The surface that the antibody covered on this Rothia single-stranded DNA-binding protein spanned several strands, their neighbouring loops and one side of a helix. It mixed acidic and basic side chains with exposed hydrophobic ones.

Target: MGNLADDPVLRYGPDGKAWVSGRIIENKKDRYDPITKTWVKNENKLVLSYKLSGALAEHFAQSAKKGQRWVITGDLVTREFEKDGVRRSMTEIIGTDAAASVMFGTTSFTRASSGHH

Starting antibody Fv: VH: EVQLQESGPSLVKPSQTLSLTCSVTGDSDSSHEVSWIRKFPGNKLEYMGYIDNDGDTSYHPSLKSRISITRDTSKNQYYLQLNSVTTEDTATYYCASDPKGVWGAGTTVTVSS VL: DIVLTQSPATLSVTPGDSVSLSCRASQSVRNVLHWYQQKSHESPRLLIKYATIRESGIPSRFSGSGSGTDFTLSINSVETEDFGMYFCQQTRSQVRTFGGGTKLEIK

Structure prediction before any mutation:
Amino acid sequence: MGNLADDPVLRYGPDGKAWVSGRIIENKKDRYDPITKTWVKNENKLVLSYKLSGALAEHFAQSAKKGQRWVITGDLVTREFEKDGVRRSMTEIIGTDAAASVMFGTTSFTRASSGHH
Amino acid sequence: EVQLQESGPSLVKPSQTLSLTCSVTGDSDSSHEVSWIRKFPGNKLEYMGYIDNDGDTSYHPSLKSRISITRDTSKNQYYLQLNSVTTEDTATYYCASDPKGVWGAGTTVTVSS
Amino acid sequence: DIVLTQSPATLSVTPGDSVSLSCRASQSVRNVLHWYQQKSHESPRLLIKYATIRESGIPSRFSGSGSGTDFTLSINSVETEDFGMYFCQQTRSQVRTFGGGTKLEIK
Repeated sequence: MGNLADDPVLRYGPDGKAWVSGRIIENKKDRYDPITKTWVKNENKLVLSYKLSGALAEHFAQSAKKGQRWVITGDLVTREFEKDGVRRSMTEIIGTDAAASVMFGTTSFTRASSGHH
Repeated sequence: EVQLQESGPSLVKPSQTLSLTCSVTGDSDSSHEVSWIRKFPGNKLEYMGYIDNDGDTSYHPSLKSRISITRDTSKNQYYLQLNSVTTEDTATYYCASDPKGVWGAGTTVTVSS
Repeated sequence: DIVLTQSPATLSVTPGDSVSLSCRASQSVRNVLHWYQQKSHESPRLLIKYATIRESGIPSRFSGSGSGTDFTLSINSVETEDFGMYFCQQTRSQVRTFGGGTKLEIK
């Protein structure tokens, strides 16, 4: 769970399958210090790449915006690749579902139309 | 917040290579897709191609043999190279941040001898 | 490639008129169609995404409708700042395409 770093980027492959990718930023929970009776801020962040596919990707791209708080559920995977001549690895969530958080805002629901088989 | 600006020559001779730069400001953490679009005389728009946040590119099939889109993430700059230009490549060239719908102001390039 | 046909090519109106601009696709793009405005000497501005969703900061007089192959951009009570070019774009396919545009001009 965290805040979207950017607007979702929807694209379609040669087979017509929808994909969305992006980054989600999770601030770690603050810790209660029972001695001082205060919450201690956790300055660490988790930045995680996510990918969604199919109808989920289409609905997400139409619903989500930069800065909104979302829950993305799915499988964590780590892949290696080469970017700008440097070997890199990236851990990403291959999402199976996504939900808007209402902790700091409100949302509305619109049923998907004509989303038949 | 996000701003894009194209720069490069306004006149290029036939058979030469057209090189343009897109400078992105206002969002240095960008993981967005940057696209190149051109507008021909007569208001026809052509989507030329894009480079995504992983550095992967996709090109319009008609341009695939002579187009190159690259980037320098440390400078927040994106580059268009179009080889072997002809007078039919005369157009206003835009870079854009998809799907944010933010475009640069455009730069007009005339291909003429 | 998916061809988008916009009509009319030119639409002459008086401020205060309500107008509709048409975009027809050669094959279904479902709802993956977007509308842009381009005024003289300005960059294109996104108005409507996914056929019906108005972009932040776009006045409520702009609305979009349609799905599949037939799409409409409606402007209720045209203002003088609305004159310019209007383009539809599909991003449903890997090869993204634009319509030929509709020029909205003062009568």

All structures were predicted, and each effect came from comparing modelled interfaces, with nothing measured. HC and LC mark the antibody's heavy and light chains, numbered sequentially along each chain shown; residues without either label belong to the target. Each mutant was compared with the parent sequence, the best design up to that point.

## HC D98N

HC D98, in CDR-H3, only grazed target V9. Replacing the acid with its amide left predicted affinity about the same. HC N98 packed against V9, but the closer contact brought no advantage, and the substitution was not kept.

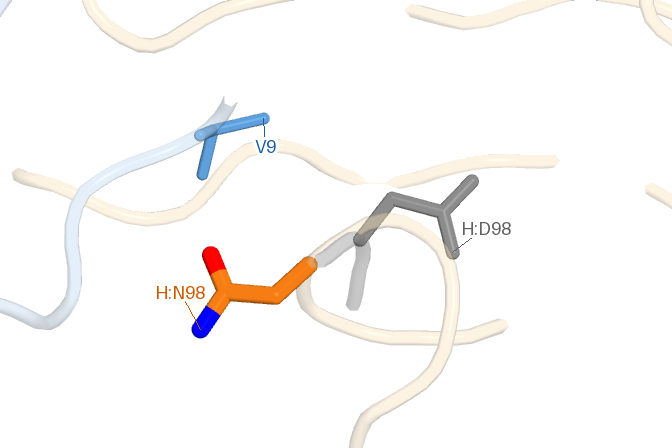
HC D98N beside target V9, with the old side chain in gray, the new one in orange and target residues in blue. Throughout, dashed lines are the polar contacts of just the one model drawn; the text follows the consensus of the predictions, so the two can differ.

## LC S56T

LC S56, in CDR-L2, hydrogen-bonded to target K65. Threonine was predicted to be tolerated, without improving on the parent sequence. It retained a hydroxyl and the same hydrogen bond, so its extra methyl group apparently mattered little. Serine stayed.

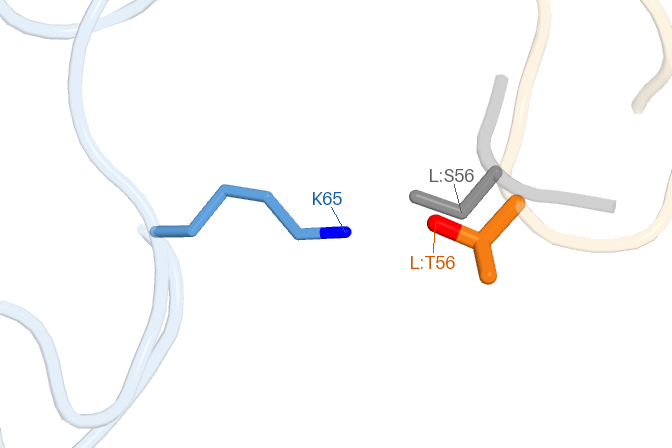
LC S56T with target K65.

## HC P99A

HC P99, in CDR-H3, rested against target P8 and V9. The alanine mutant came out ahead in the prediction and became the parent sequence.

HC A99 packed against D6 instead, HC D98 settled onto V9, and LC R96 gained a hydrogen bond to the backbone of L10. Proline restricts the backbone and lacks an amide hydrogen, so removing it may have let the loop fit this stretch of the target more closely.

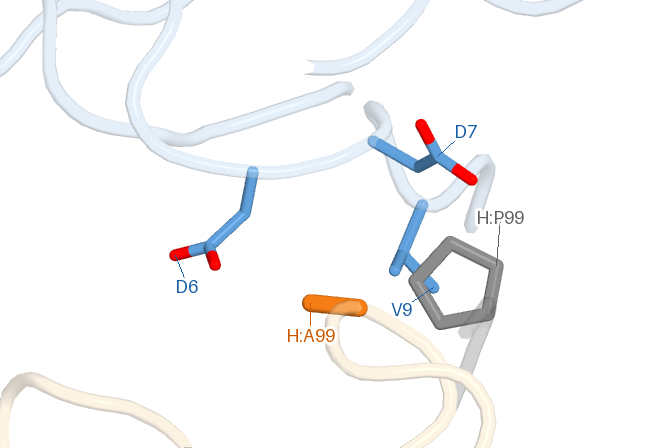
HC P99A with target D6, D7 and V9, the old binder laid onto the new pose.

## HC D98N beside A99

HC D98 now packed against V9, and asparagine was tried again. This time the substitution was predicted to be severely damaging, and it was dropped.

No reliable binding pose emerged, leaving no new contacts to interpret. The reshaped loop may have depended more on the negative charge. A substitution tolerated in one background evidently needed retesting once its neighbour had changed.

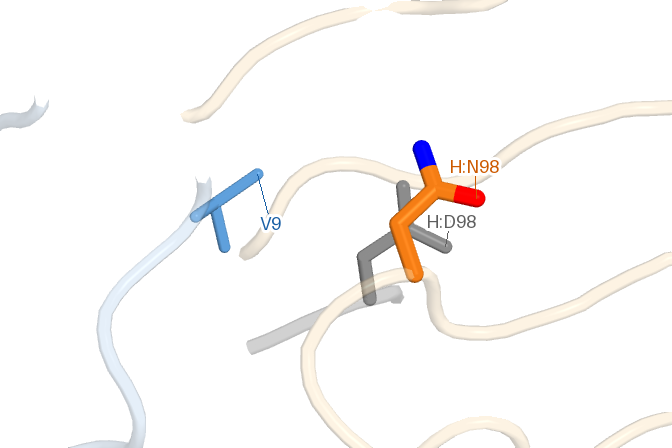
HC D98N near target V9.

## LC K49D and Q94M

LC K49, a framework residue, lay close to the similarly charged K65, while LC Q94 in CDR-L3 packed against G13 and P14. With aspartate and methionine in their respective places, the mutant fell far behind in the prediction and was discarded.

The complex could not be modelled with confidence. Placing an acid near a lysine looked favourable on paper, but neither substitution was tested alone, so the loss could not be assigned to either.

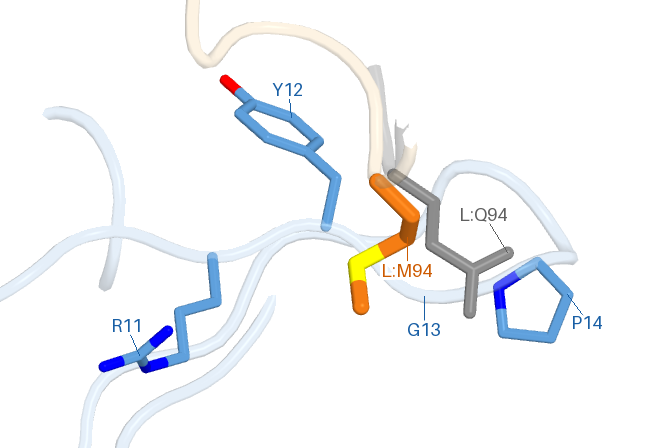
LC Q94M with target R11, Y12, G13 and P14, the mutant laid onto the earlier design's pose.

## LC Y50L

LC Y50, in CDR-L2, lay against L10 and the helix residues A61 and Q62. Leucine was predicted to weaken binding greatly, so tyrosine remained.

The mutant had no dependable pose. Although hydrophobic, leucine is smaller and branched, and it probably could not cover this patch as a flat aromatic ring did.

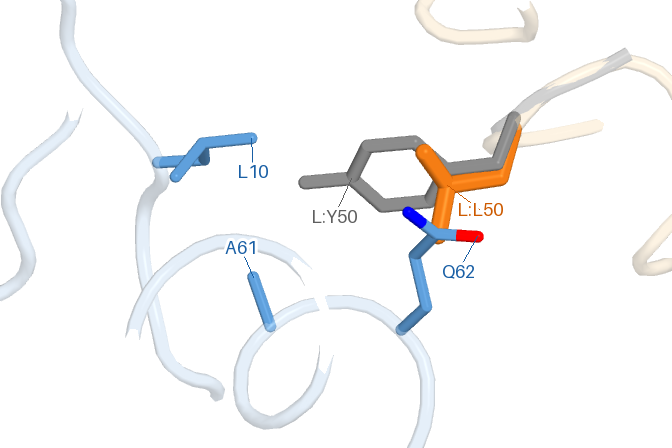
LC Y50L with target L10, A61 and Q62, the mutant laid onto the earlier design's pose.

## LC K49G and T91S

LC K49 still sat near K65, and LC T91 in CDR-L3 just brushed Y12. Shortening them to glycine and serine left the modelled interaction about as strong as before, and neither was retained.

LC G49 made no consistent target contact, while LC S91 still only skimmed Y12. Elsewhere, LC R30 packed against H116 and HC K100 approached the like charge of K66. Removing the lysine pairing at LC 49 thus gave no net benefit in this combination.

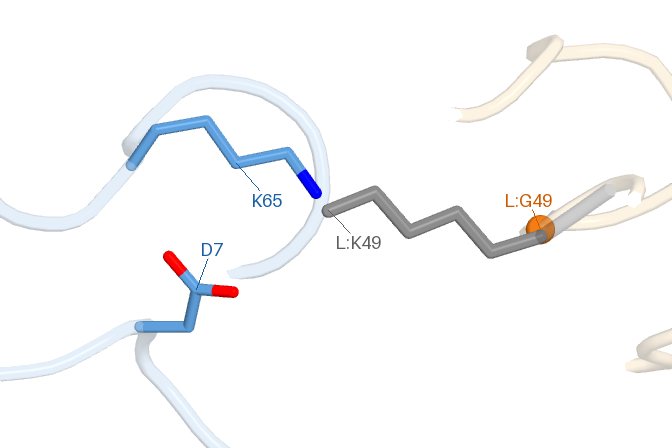
LC K49G with target D7 and K65.

## LC Y50F

LC Y50, the tyrosine covering L10, A61 and Q62, was changed to phenylalanine. Predicted affinity held steady, and the parent sequence stayed as it was.

LC F50 packed against the same residues. Set beside the leucine result, this suggested that the ring mattered and the hydroxyl was dispensable.

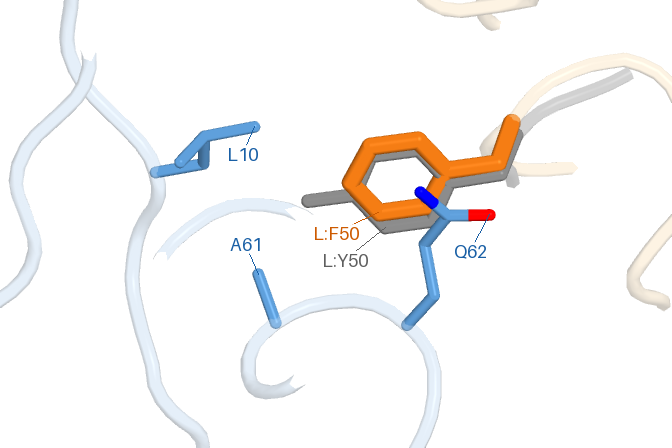
LC Y50F with target L10, A61 and Q62.

## LC R92T

LC R92, in CDR-L3, packed against target Y12. With threonine there, the modelled interaction got weaker, and arginine was kept.

LC T92 scarcely reached Y12. LC R30 gained a hydrogen bond to that tyrosine, but LC R96 lost its bond to the L10 backbone. Arginine's long chain and flat guanidinium group suit an aromatic neighbour, and threonine was probably too short to substitute.

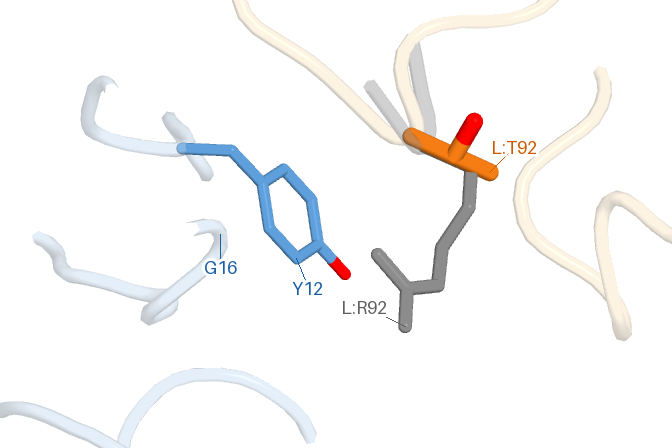
LC R92T with target Y12 and G16.

## HC D98L

HC D98, still packed against V9, was replaced by leucine. Predicted affinity decreased, and the substitution was rejected.

Despite being hydrophobic, HC L98 made only marginal contact with the valine, and a new hydrogen bond from the HC G55 backbone to K83 did not compensate. As with asparagine in this background, losing the charge may have been the problem.

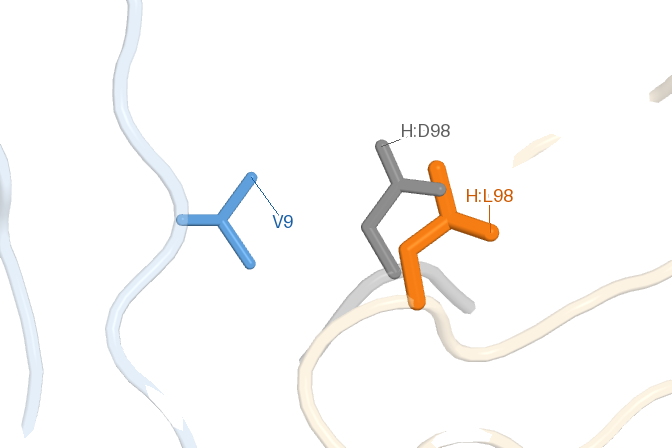
HC D98L beside target V9.

## HC D98E

The same aspartate against V9 was next lengthened to glutamate. This was predicted to strengthen binding, and the mutant became the parent sequence.

HC E98 still packed against V9, and HC K100 moved near the like charge of K66, so the contacts did not explain the gain. Taken together, the mutants carrying HC A99 suggested a preference for an acid at HC 98, with the longer one perhaps fitting better.

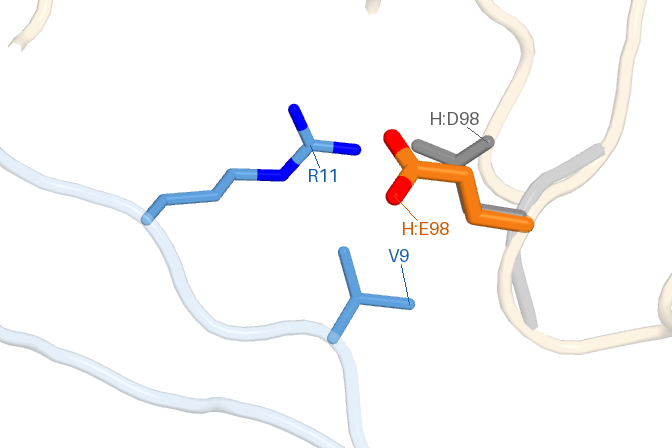
HC D98E with target V9 and R11.

## HC N53H and LC Y50F

HC N53, in CDR-H2, touched G22 only lightly, while LC Y50 covered L10, A61 and Q62. Histidine and phenylalanine were introduced together. The pair was predicted to be advantageous, and both were carried forward.

HC H53 packed along S21, G22 and R23 and hydrogen-bonded to S49 and the G22 backbone. The HC S31 backbone gained a hydrogen bond to R23, and HC D54 gained one to S49 while losing a salt bridge with K51. LC F50 kept the tyrosine's contacts, and LC V32 packed against Y12.

Because LC Y50F alone had been neutral in an earlier parent sequence, histidine was the likelier source of the gain. Its ring could both lie against the strand and offer hydrogen-bonding nitrogens.

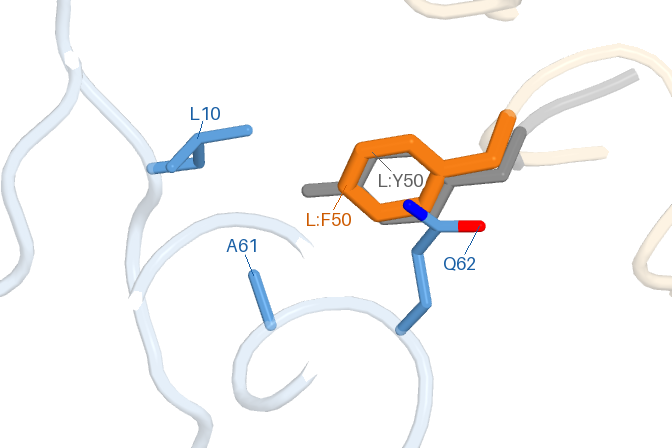
LC Y50F, made together with HC N53H, with target L10, A61 and Q62.

## HC Y50R

The heavy chain's own Y50, in CDR-H2, packed against target R11. On changing it to arginine, predicted affinity decreased sharply, so the tyrosine was retained.

HC R50 still packed against R11, but now set one positive charge beside another. HC D52 gained a salt bridge with R11, while HC D54 lost its hydrogen bond to S49 and HC R71 moved away from K83. Repulsion and loss of the aromatic ring were both plausible causes.

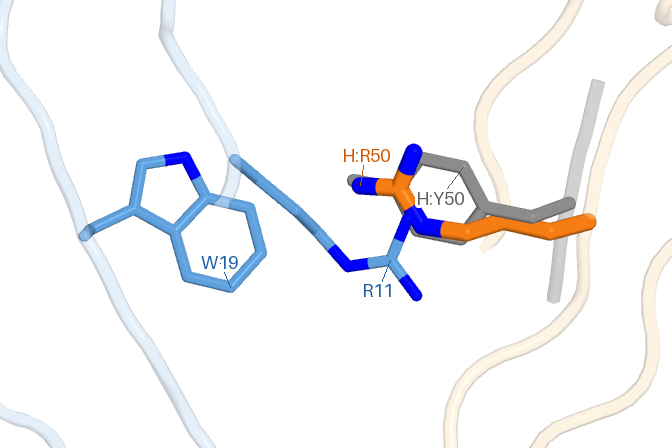
HC Y50R with target R11 and W19.

## HC G101S

HC G101, in CDR-H3, had no persistent contact with the target. The serine mutant came out level in the prediction and was not adopted. Serine made no lasting contact either, which probably explained the lack of effect.

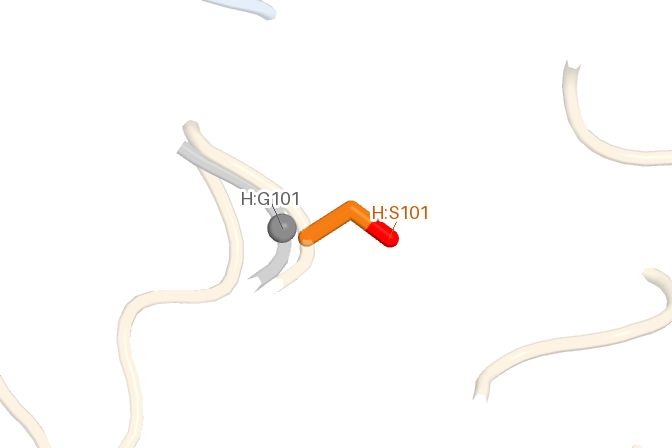
HC G101S, with no target residue close enough to be drawn.

## HC S31A

HC S31, in CDR-H1, hydrogen-bonded to R23 through its backbone. Alanine was predicted to be tolerated but offered no gain, so serine stayed. The bond survived, as expected for one that did not use the side chain.

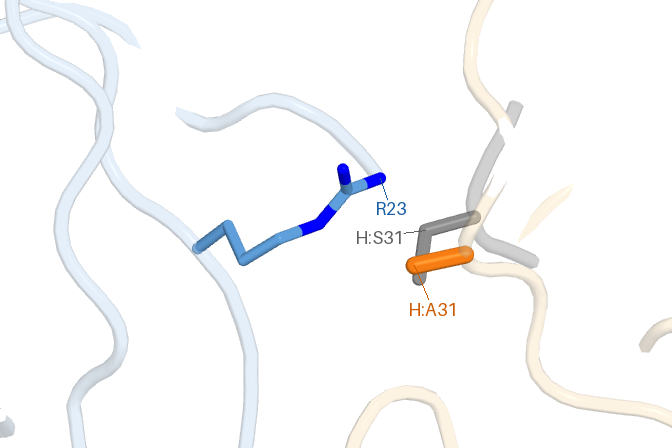
HC S31A with target R23.

## The resulting antibody

The best design carried HC N53H, D98E and P99A together with LC Y50F. It came out far ahead of the starting antibody in the prediction, although its modelled interface was only moderately certain.

Final antibody Fv: VH: EVQLQESGPSLVKPSQTLSLTCSVTGDSDSSHEVSWIRKFPGNKLEYMGYIDHDGDTSYHPSLKSRISITRDTSKNQYYLQLNSVTTEDTATYYCASEAKGVWGAGTTVTVSS VL: DIVLTQSPATLSVTPGDSVSLSCRASQSVRNVLHWYQQKSHESPRLLIKFATIRESGIPSRFSGSGSGTDFTLSINSVETEDFGMYFCQQTRSQVRTFGGGTKLEIK

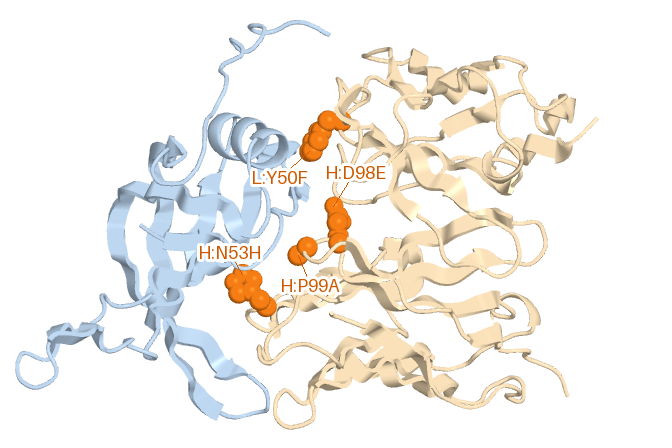
The whole final complex, with the target in pale blue, the binder in pale orange and side chains that differ from the start as orange spheres.

## What the target favored

The predictions favored an aromatic ring at LC 50 over L10, A61 and Q62, tyrosine at HC 50 against R11, and a long arginine at LC 92 against Y12. They also favored histidine at HC 53 along S21 to R23, though it was tested only alongside LC Y50F. In CDR-H3, they preferred glutamate at HC 98 beside V9 and alanine at HC 99, whose backbone hydrogen-bonded to that of D7 in the final model.

Salt bridges surrounded these contacts, although their individual contributions were untested. HC D29 paired with R23, HC E33 with R11, HC D54 and D56 with R79, HC K100 with D6, LC R30 with E58, and LC E55 with K65.

Conservative changes at HC 31, HC 101 and LC 56 made little predicted difference. The models argued against leucine at LC 50, threonine at LC 92, the combination of LC K49D and Q94M, an uncharged residue at HC 98 once A99 was present, and a positive charge at HC 50 facing R11.